The target was a SiaC family regulatory phosphoprotein domain-containing protein from a Bacteroidota bacterium. The site lay on a mostly helical surface, where Phe74, Phe110 and Ile113 sat among polar and charged side chains.

Target sequence: MNVLKIDSTDDSPSIYLDAENLVFKIHGVSIPENANATFLPVIEWIDNYCNDIDTLKCEFFFQYLSSSTHTVLFHLLQKLEDLYKKGKNYSILWCYEKPDEDMLKTGINFSGILDIPFEFEPKD

Starting 67-residue minibinder: MEILDEFREYLPEADEESAKKYVLFLLALGREEAGGSEEEFREYRRIIVEILEENGFDIDNFSFIYQ

Computed backbone of the complex, before any changes:
């Protein structure tokens, strides 16, 4: 199925990925006991569908990220970067709450390391 | 250091470009987690170099670790 929709919990983000409508949104708090397990469905979705998707704006909006989520997210972003380097029109939309300077810094750090283009969007 | 354990698991399948990006990520994260301790950060960097060498990477291509 080309749609992945997972509701948020107190410890994990909402995930809404739709290959036909070109939707990629991961929003919320990520402090799961097992970050790899939490994001595995996203990794599998990318592996199964993104080779056939030529344009995608990947939206991330986190209020909190655990240390283990930082690592999993870095790997996820590298997979998207690989697709970008193959010539796909892929980009990252890094949303953050306006007063959340740490989350903005996190996005800026990723952007400085990775070649995939980042856009930054403060939220009120 | 669970972050470095994940690095060890990643490197066997990484090319040099990907490894460089991962090291940059680890340096940024490790600087924050060391809490300003130069001794802890120096040991952290030493372990990163050790892991790279164990996986056959040419450390001369990672000189930015010591800058």
């Amino acid at each position: 199925m080309n749609v992945l929709k997972i509701d948020s919990t107190d410890d994990s983000p909402s995930i809404y990925l739709d290959a036909e409508n070109l939707v990629f949104k991961i929003h919320g708090v990520s402090i799961p006991e097992n970050a790899n397990a939490t994001f595995l469905p996203v990794i599998e979705w990318i592996d199964n569908y993104c080779n056939d998707i030529d344009t995608l704006k990947c939206e991330f909006f986190f209020q909190y990220l655990s240390s283990s989520t930082h690592t999993v997210l870095f790997h996820l972003l590298q997979k998207l970067e690989d697709l970008y380097k193959k010539g796909k029109n892929y980009s990252i939309l890094w949303c953050y709450e306006k007063p959340d300077e740490d989350m903005l810094k996190t996005g800026i750090n990723f952007s400085g390391i990775l070649d995939i283009p980042f856009e930054f969007e403060p939220k009120d | 250091m669970e972050i470095l354990d994940e690095f060890r698991e990643y490197l066997p399948e990484a090319d040099e470009e990907s490894a460089k990006k991962y090291v940059l990520f680890l340096l940024a994260l490790g600087r924050e987690e060391a809490g300003g301790s130069e001794e802890e950060f120096r040991e952290y960097r030493r372990i990163i170099v050790e892991i790279l060498e164990e996986n056959g990477f040419d450390i001369d291509n990672f000189s930015f670790i010591y800058q």

All structures and binding outcomes described here were computed predictions, not measurements. The starting design, which served as the first lead, could not be placed reliably on the target.

The first variant combined E17I and Y22N in the binder's second helix and was predicted to bind worse than the start. Neither design had a dependable pose, so contacts could not explain the difference.

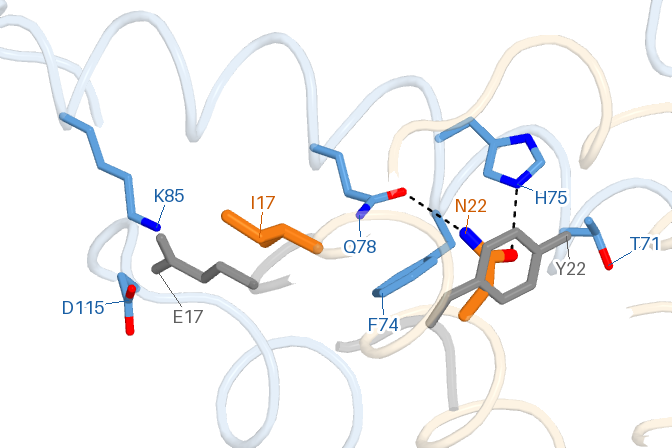
Y22N and E17I with target Phe74, His75, Gln78 and Lys85, showing old side chains in gray, new ones in orange and target residues in blue. Only one of the repeated predictions is pictured each time, with dashes for its possible hydrogen bonds; a bond that most other predictions lack is treated as absent in the text.

E6Y in the first helix, with E17L and F25I in the second, also underperformed the start in silico. Hydrophobic side chains replaced the glutamates, but the binder's placement remained too uncertain to interpret.

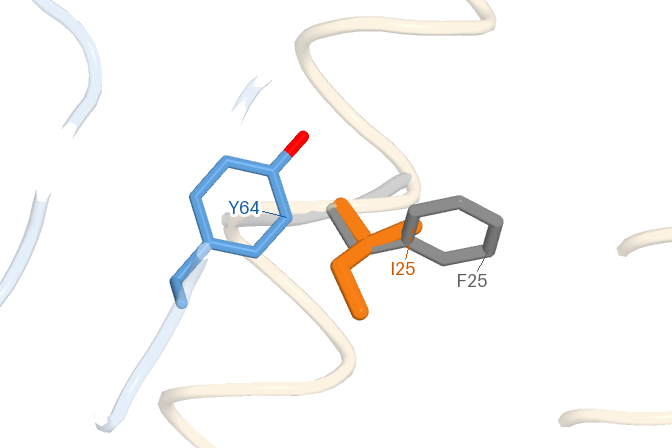
F25I with target Tyr64, the old binder laid onto the new pose.

With I3R and A28F, computed binding went up and a pose emerged. Binder Phe28 rested against target Lys105, Thr106 and Asn109, while binder Arg3 grazed target Ser67 and Thr71. The ring plausibly covered surface that alanine could not reach, although the substitutions were not tested separately. This variant became the current lead.

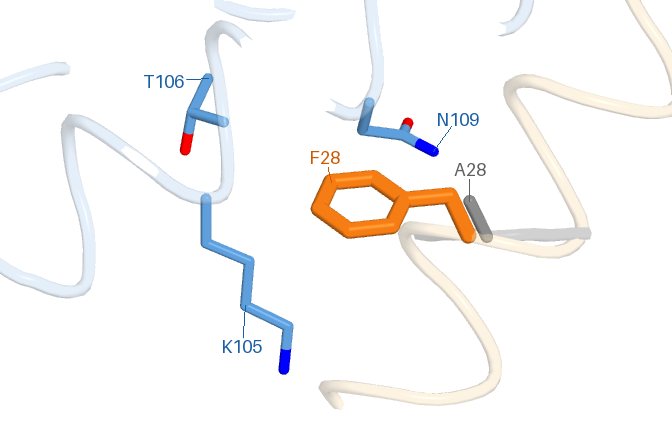
A28F with target Lys105, Thr106 and Asn109.

Adding L24K, F25L and E40L gave a better predicted binder, and all three were carried forward. Binder Lys24 lay against target Ile113 as leucine had, presumably through its aliphatic stem. Where binder Phe25 had met target His70, Thr71, Phe74 and Phe110, Leu25 retained only Phe74, against which binder Lys21 now also packed. Leu40, in the binder's third helix, made no lasting contact. The smaller residue at 25 may have let the helix settle differently.

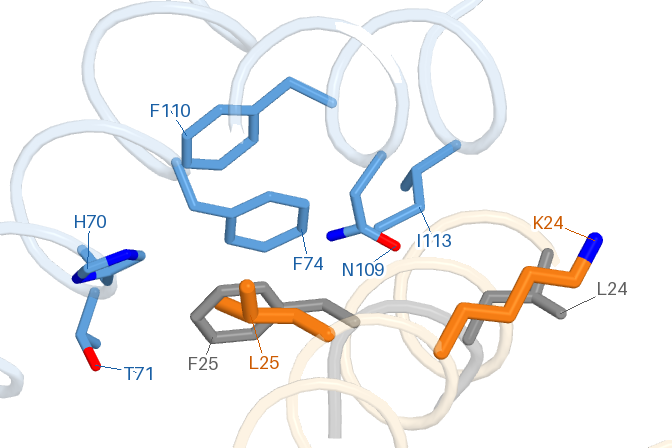
F25L and L24K with target His70, Phe74, Phe110 and Ile113.

A variant carrying E6T, Y10E and F28L was predicted to bind far worse than the current lead and had no reliable pose. Binder Glu6 had only brushed target Thr71, so the likelier causes were the loss of binder Tyr10 from target His75 and of binder Phe28 from the patch around target Thr106.

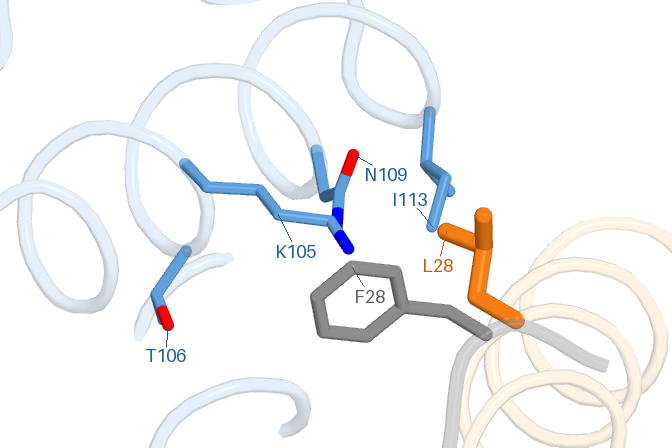
F28L with target Lys105, Thr106, Asn109 and Ile113.

Computed binding fell sharply with K24H, L25V and L29Y, and the placement became uncertain. The original residues had rested on target Ile113, Phe74 and His70, respectively. A shorter side chain at 25 and bulkier rings at 24 and 29 may have spoiled the fit of this helical face.

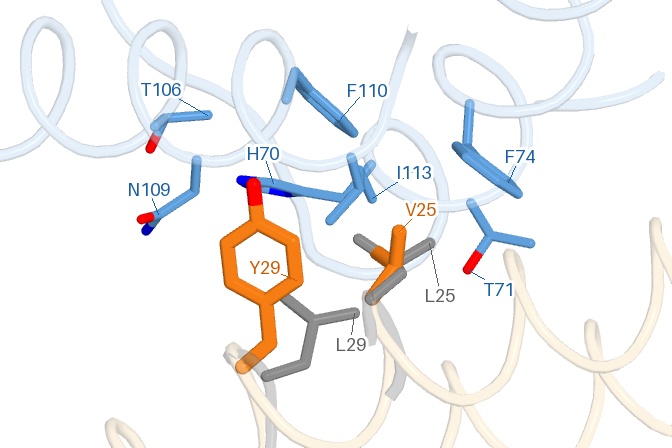
L25V and L29Y with target His70, Thr71, Phe74 and Phe110.

The combination of R3M, L25I and E32V was a much poorer predicted binder, without a defined pose. In the current lead, binder Arg3 hydrogen-bonded to target Ser67 and binder Glu32 formed a salt bridge with target Lys105. The replacements could supply neither interaction, and β-branched isoleucine may have fitted target Phe74 less well than leucine.

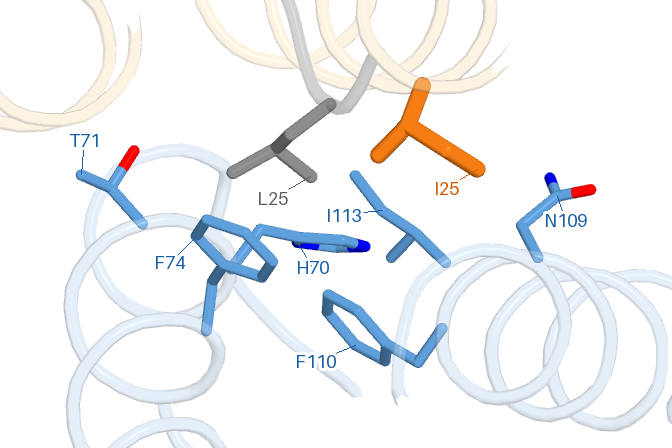
L25I with target His70, Phe74, Phe110 and Ile113.

E6D, Y22R and L25F together underperformed in silico. Binder Asp6 engaged target Thr71 more fully than glutamate had. Binder Arg22 kept tyrosine's contact with target Phe74 but traded packing on His75 for hydrogen bonds to His75 and Gln78. Binder Phe25 regained its earlier, broader footprint, while binder Lys21 lost its packing on target Phe74. A wider set of contacts thus did not ensure better predicted binding.

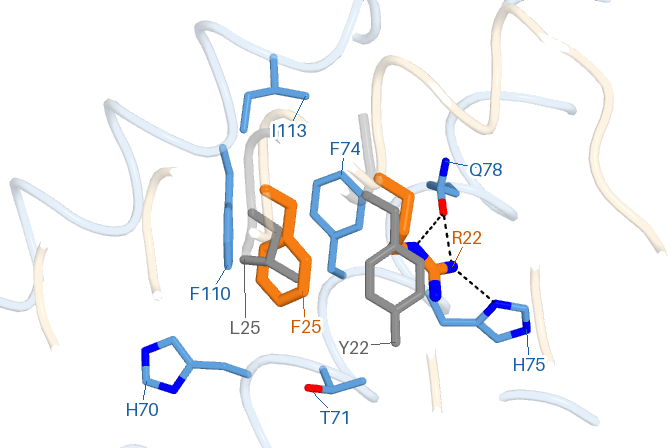
L25F and Y22R with target His70, Phe74, His75, Gln78 and Phe110.

Pairing L25S with L29F lowered computed binding greatly and left no trustworthy pose. Small, polar serine probably could not cover target Phe74 as leucine had, and phenylalanine may have crowded target His70.

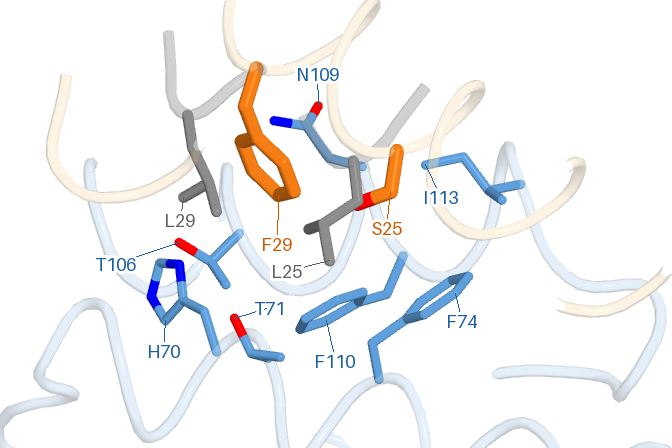
L25S and L29F with target His70, Phe74 and Phe110.

The variant with L25Y, F28T and E33N was predicted to bind much worse and could not be positioned with confidence. Binder Glu33 had merely skimmed target Ser67. More plausible causes were the large, hydroxyl-bearing ring introduced beside target Phe74 and the ring removed from target Lys105, Thr106 and Asn109.

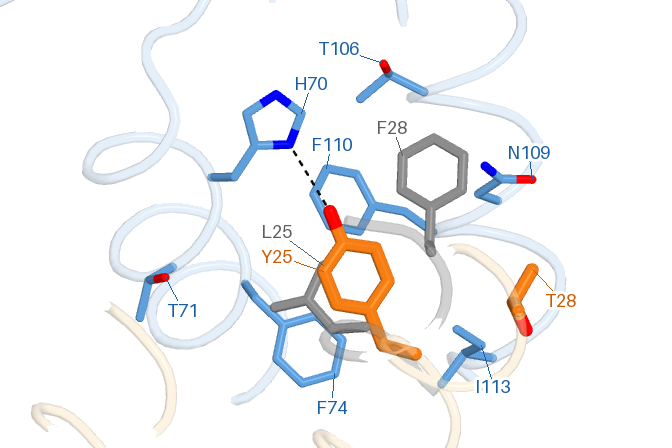
L25Y and F28T with target Phe74, Thr106, Asn109 and Phe110.

E17D and K21P underperformed by a wide margin in silico, leaving the pose unresolved. Binder Glu17 had formed a salt bridge with target Lys85. Binder Lys21 had packed against target Phe74 and Ile113 while pairing with Glu81 and Asp115. Proline removed that charge and probably disturbed the helix, and aspartate shortened the reach of position 17.

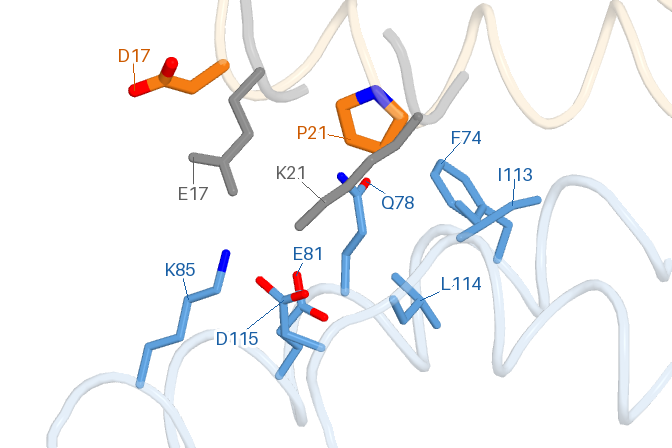
K21P and E17D with target Phe74, Glu81, Lys85, Ile113 and Asp115.

Introducing S18E, K24A and F28Y produced a poorer predicted binder. Binder Glu18 grazed target Gln78 as serine had, and binder Ala24 still met target Ile113, now joined by binder Leu25. Binder Tyr28 kept target Lys105 and Asn109 but lost Thr106, suggesting that the added hydroxyl may have shifted the ring.

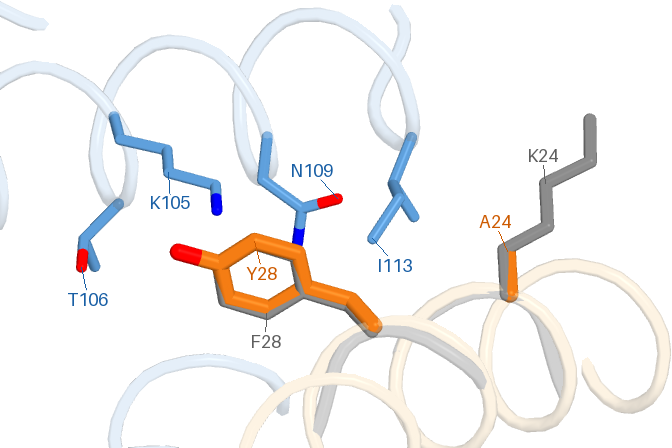
F28Y and K24A with target Lys105, Thr106, Asn109 and Ile113.

P12K with S18N outperformed the current lead in silico and replaced it. Position 12, in the binder's first helix, made no persistent contact before or after, and binder Asn18, like serine, only brushed target Gln78. Binder Tyr10, however, gained a hydrogen bond to that glutamine, perhaps because removing proline let its helix adjust.

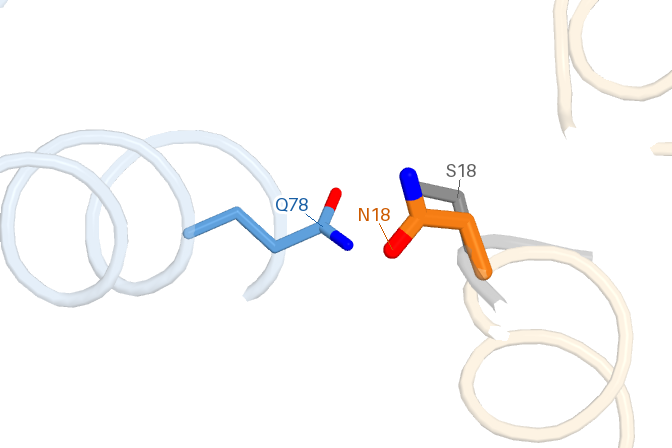
S18N with target Gln78.

Computed binding dropped steeply with R3F, K21I and Y22G, and no dependable pose remained. Phenylalanine could not reproduce the hydrogen bond from binder Arg3 to target Ser67, nor isoleucine the salt bridges of binder Lys21. Glycine removed the ring that had covered target Phe74 and His75 and may have loosened the helix.

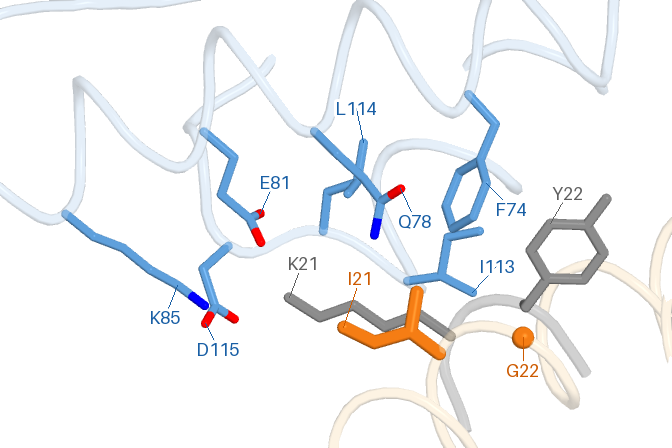
K21I and Y22G with target Phe74, Gln78, Glu81 and Asp115.

The variant bearing E2R and L4F in the first helix and I59V in the fourth was predicted to bind better and became the current lead. None of these positions touched the target consistently in either design, so contacts did not account for the gain.

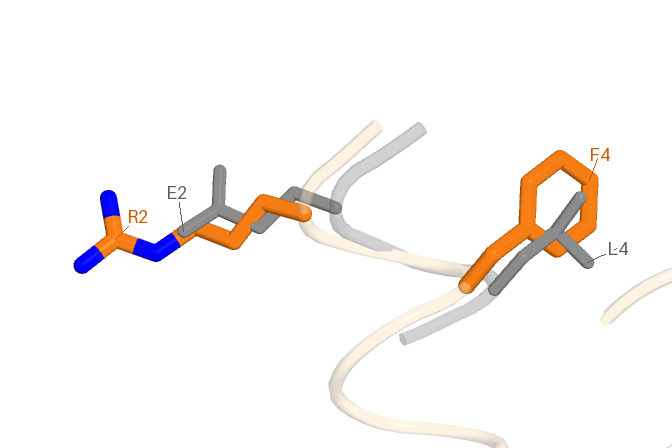
E2R and L4F, with no target residue near enough to be drawn.

R3S, E17M and K21V made a far poorer predicted binder whose placement was unreliable. Binder Arg3 had by then only grazed target Ser67. The larger loss was probably the pairing of binder Glu17 with target Lys85 and of binder Lys21 with target Glu81 and Asp115, which neutral side chains could not maintain.

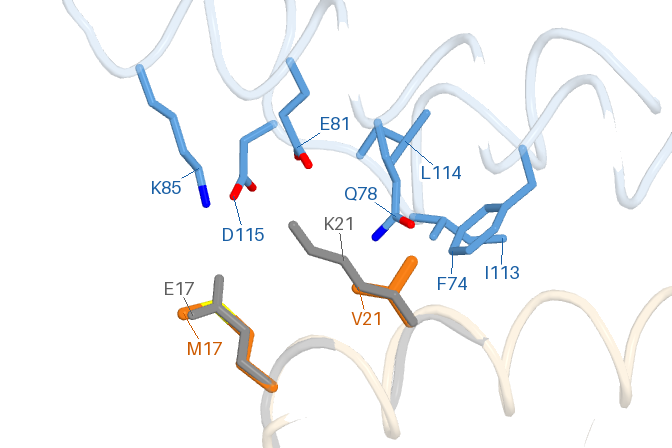
K21V and E17M with target Glu81, Lys85 and Asp115, the variant laid onto the earlier design's pose.

With R3A, L29I and E32I, computed binding went down. Binder Ala3 no longer reached target Ser67, and binder Ile29 preserved leucine's packing on target His70. Binder Ile32 only brushed that histidine, without glutamate's salt bridge to target Lys105. New contacts from binder Phe28 to target His70 and a hydrogen bond from binder Glu33 to target Ser67 apparently did not compensate.

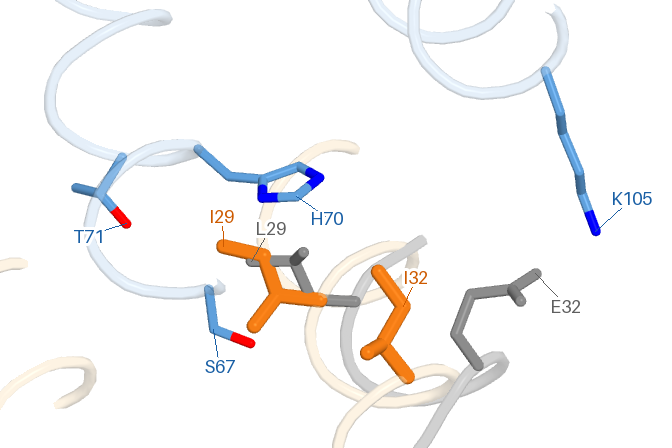
L29I and E32I with target Ser67, His70, Thr71 and Lys105.

The variant with M1S, E32K and R42S outperformed the current lead in silico, and its substitutions were retained. Positions 1, at the binder's N terminus, and 42, in its third helix, remained without stable target contacts. Binder Lys32 gave up the salt bridge to target Lys105 and lightly touched target His70 and Thr106. That bridge was evidently dispensable, although the contacts left the improvement unexplained.

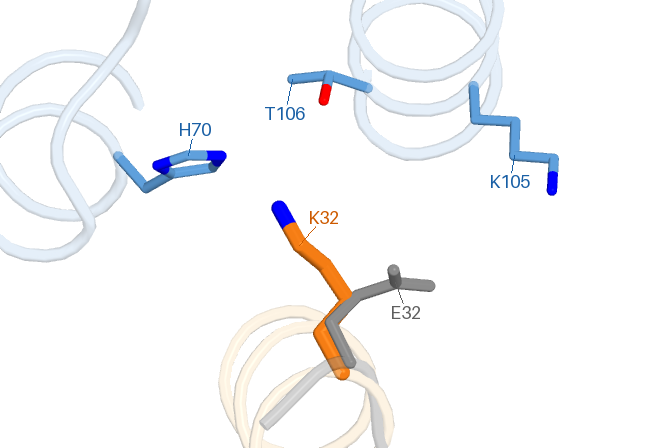
E32K with target His70, Lys105 and Thr106.

This variant was the best overall, with a confidently modelled interface and far better predicted binding than the start.

Final sequence: SRRFDEFREYLKEADEENAKKYVKLLLFLGRKEAGGSEELFSEYRRIIVEILEENGFDVDNFSFIYQ

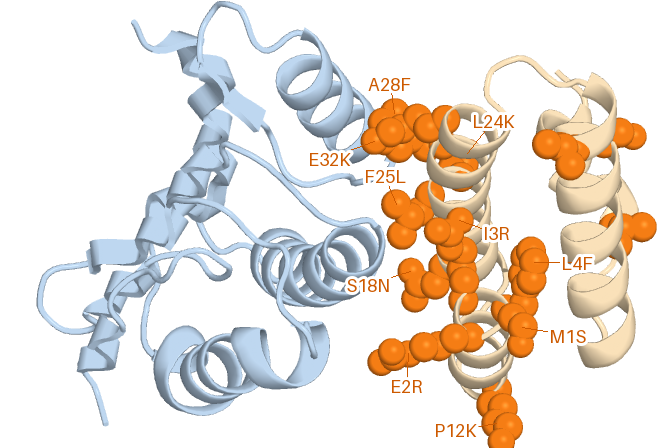
The final complex, with the target in pale blue, the binder in pale orange and side chains differing from the start as orange spheres.

The predictions favored a binder whose second helix covered target Phe74 and its neighbors, though every preference was inferred from combined substitutions. In the final design, binder Leu25 packed on target His70, Phe74 and Phe110, with Leu29 also on His70 and Lys24 on Ile113. Aromatic side chains flanked this center: binder Phe28 against target Lys105, Thr106 and Asn109, and binder Tyr10 and Tyr22 against target Phe74 and His75. Binder Tyr10 and Asn18 hydrogen-bonded to target Gln78.

At the charged edge, the predictions favored a long acidic residue at binder position 17 for target Lys85, and lysine at 21, whose stem met target Phe74 and Ile113 while its amine paired with Glu81 and Asp115. Both were retained despite nearby like charges on the target. Position 32 needed no acidic partner for target Lys105. The changes to avoid, on this evidence, were neutralizing positions 17 and 21, placing proline or glycine in the middle of the contact helix, removing the rings at 10, 22 or 28, and exchanging leucine at 25 or 29 for β-branched, polar or aromatic side chains.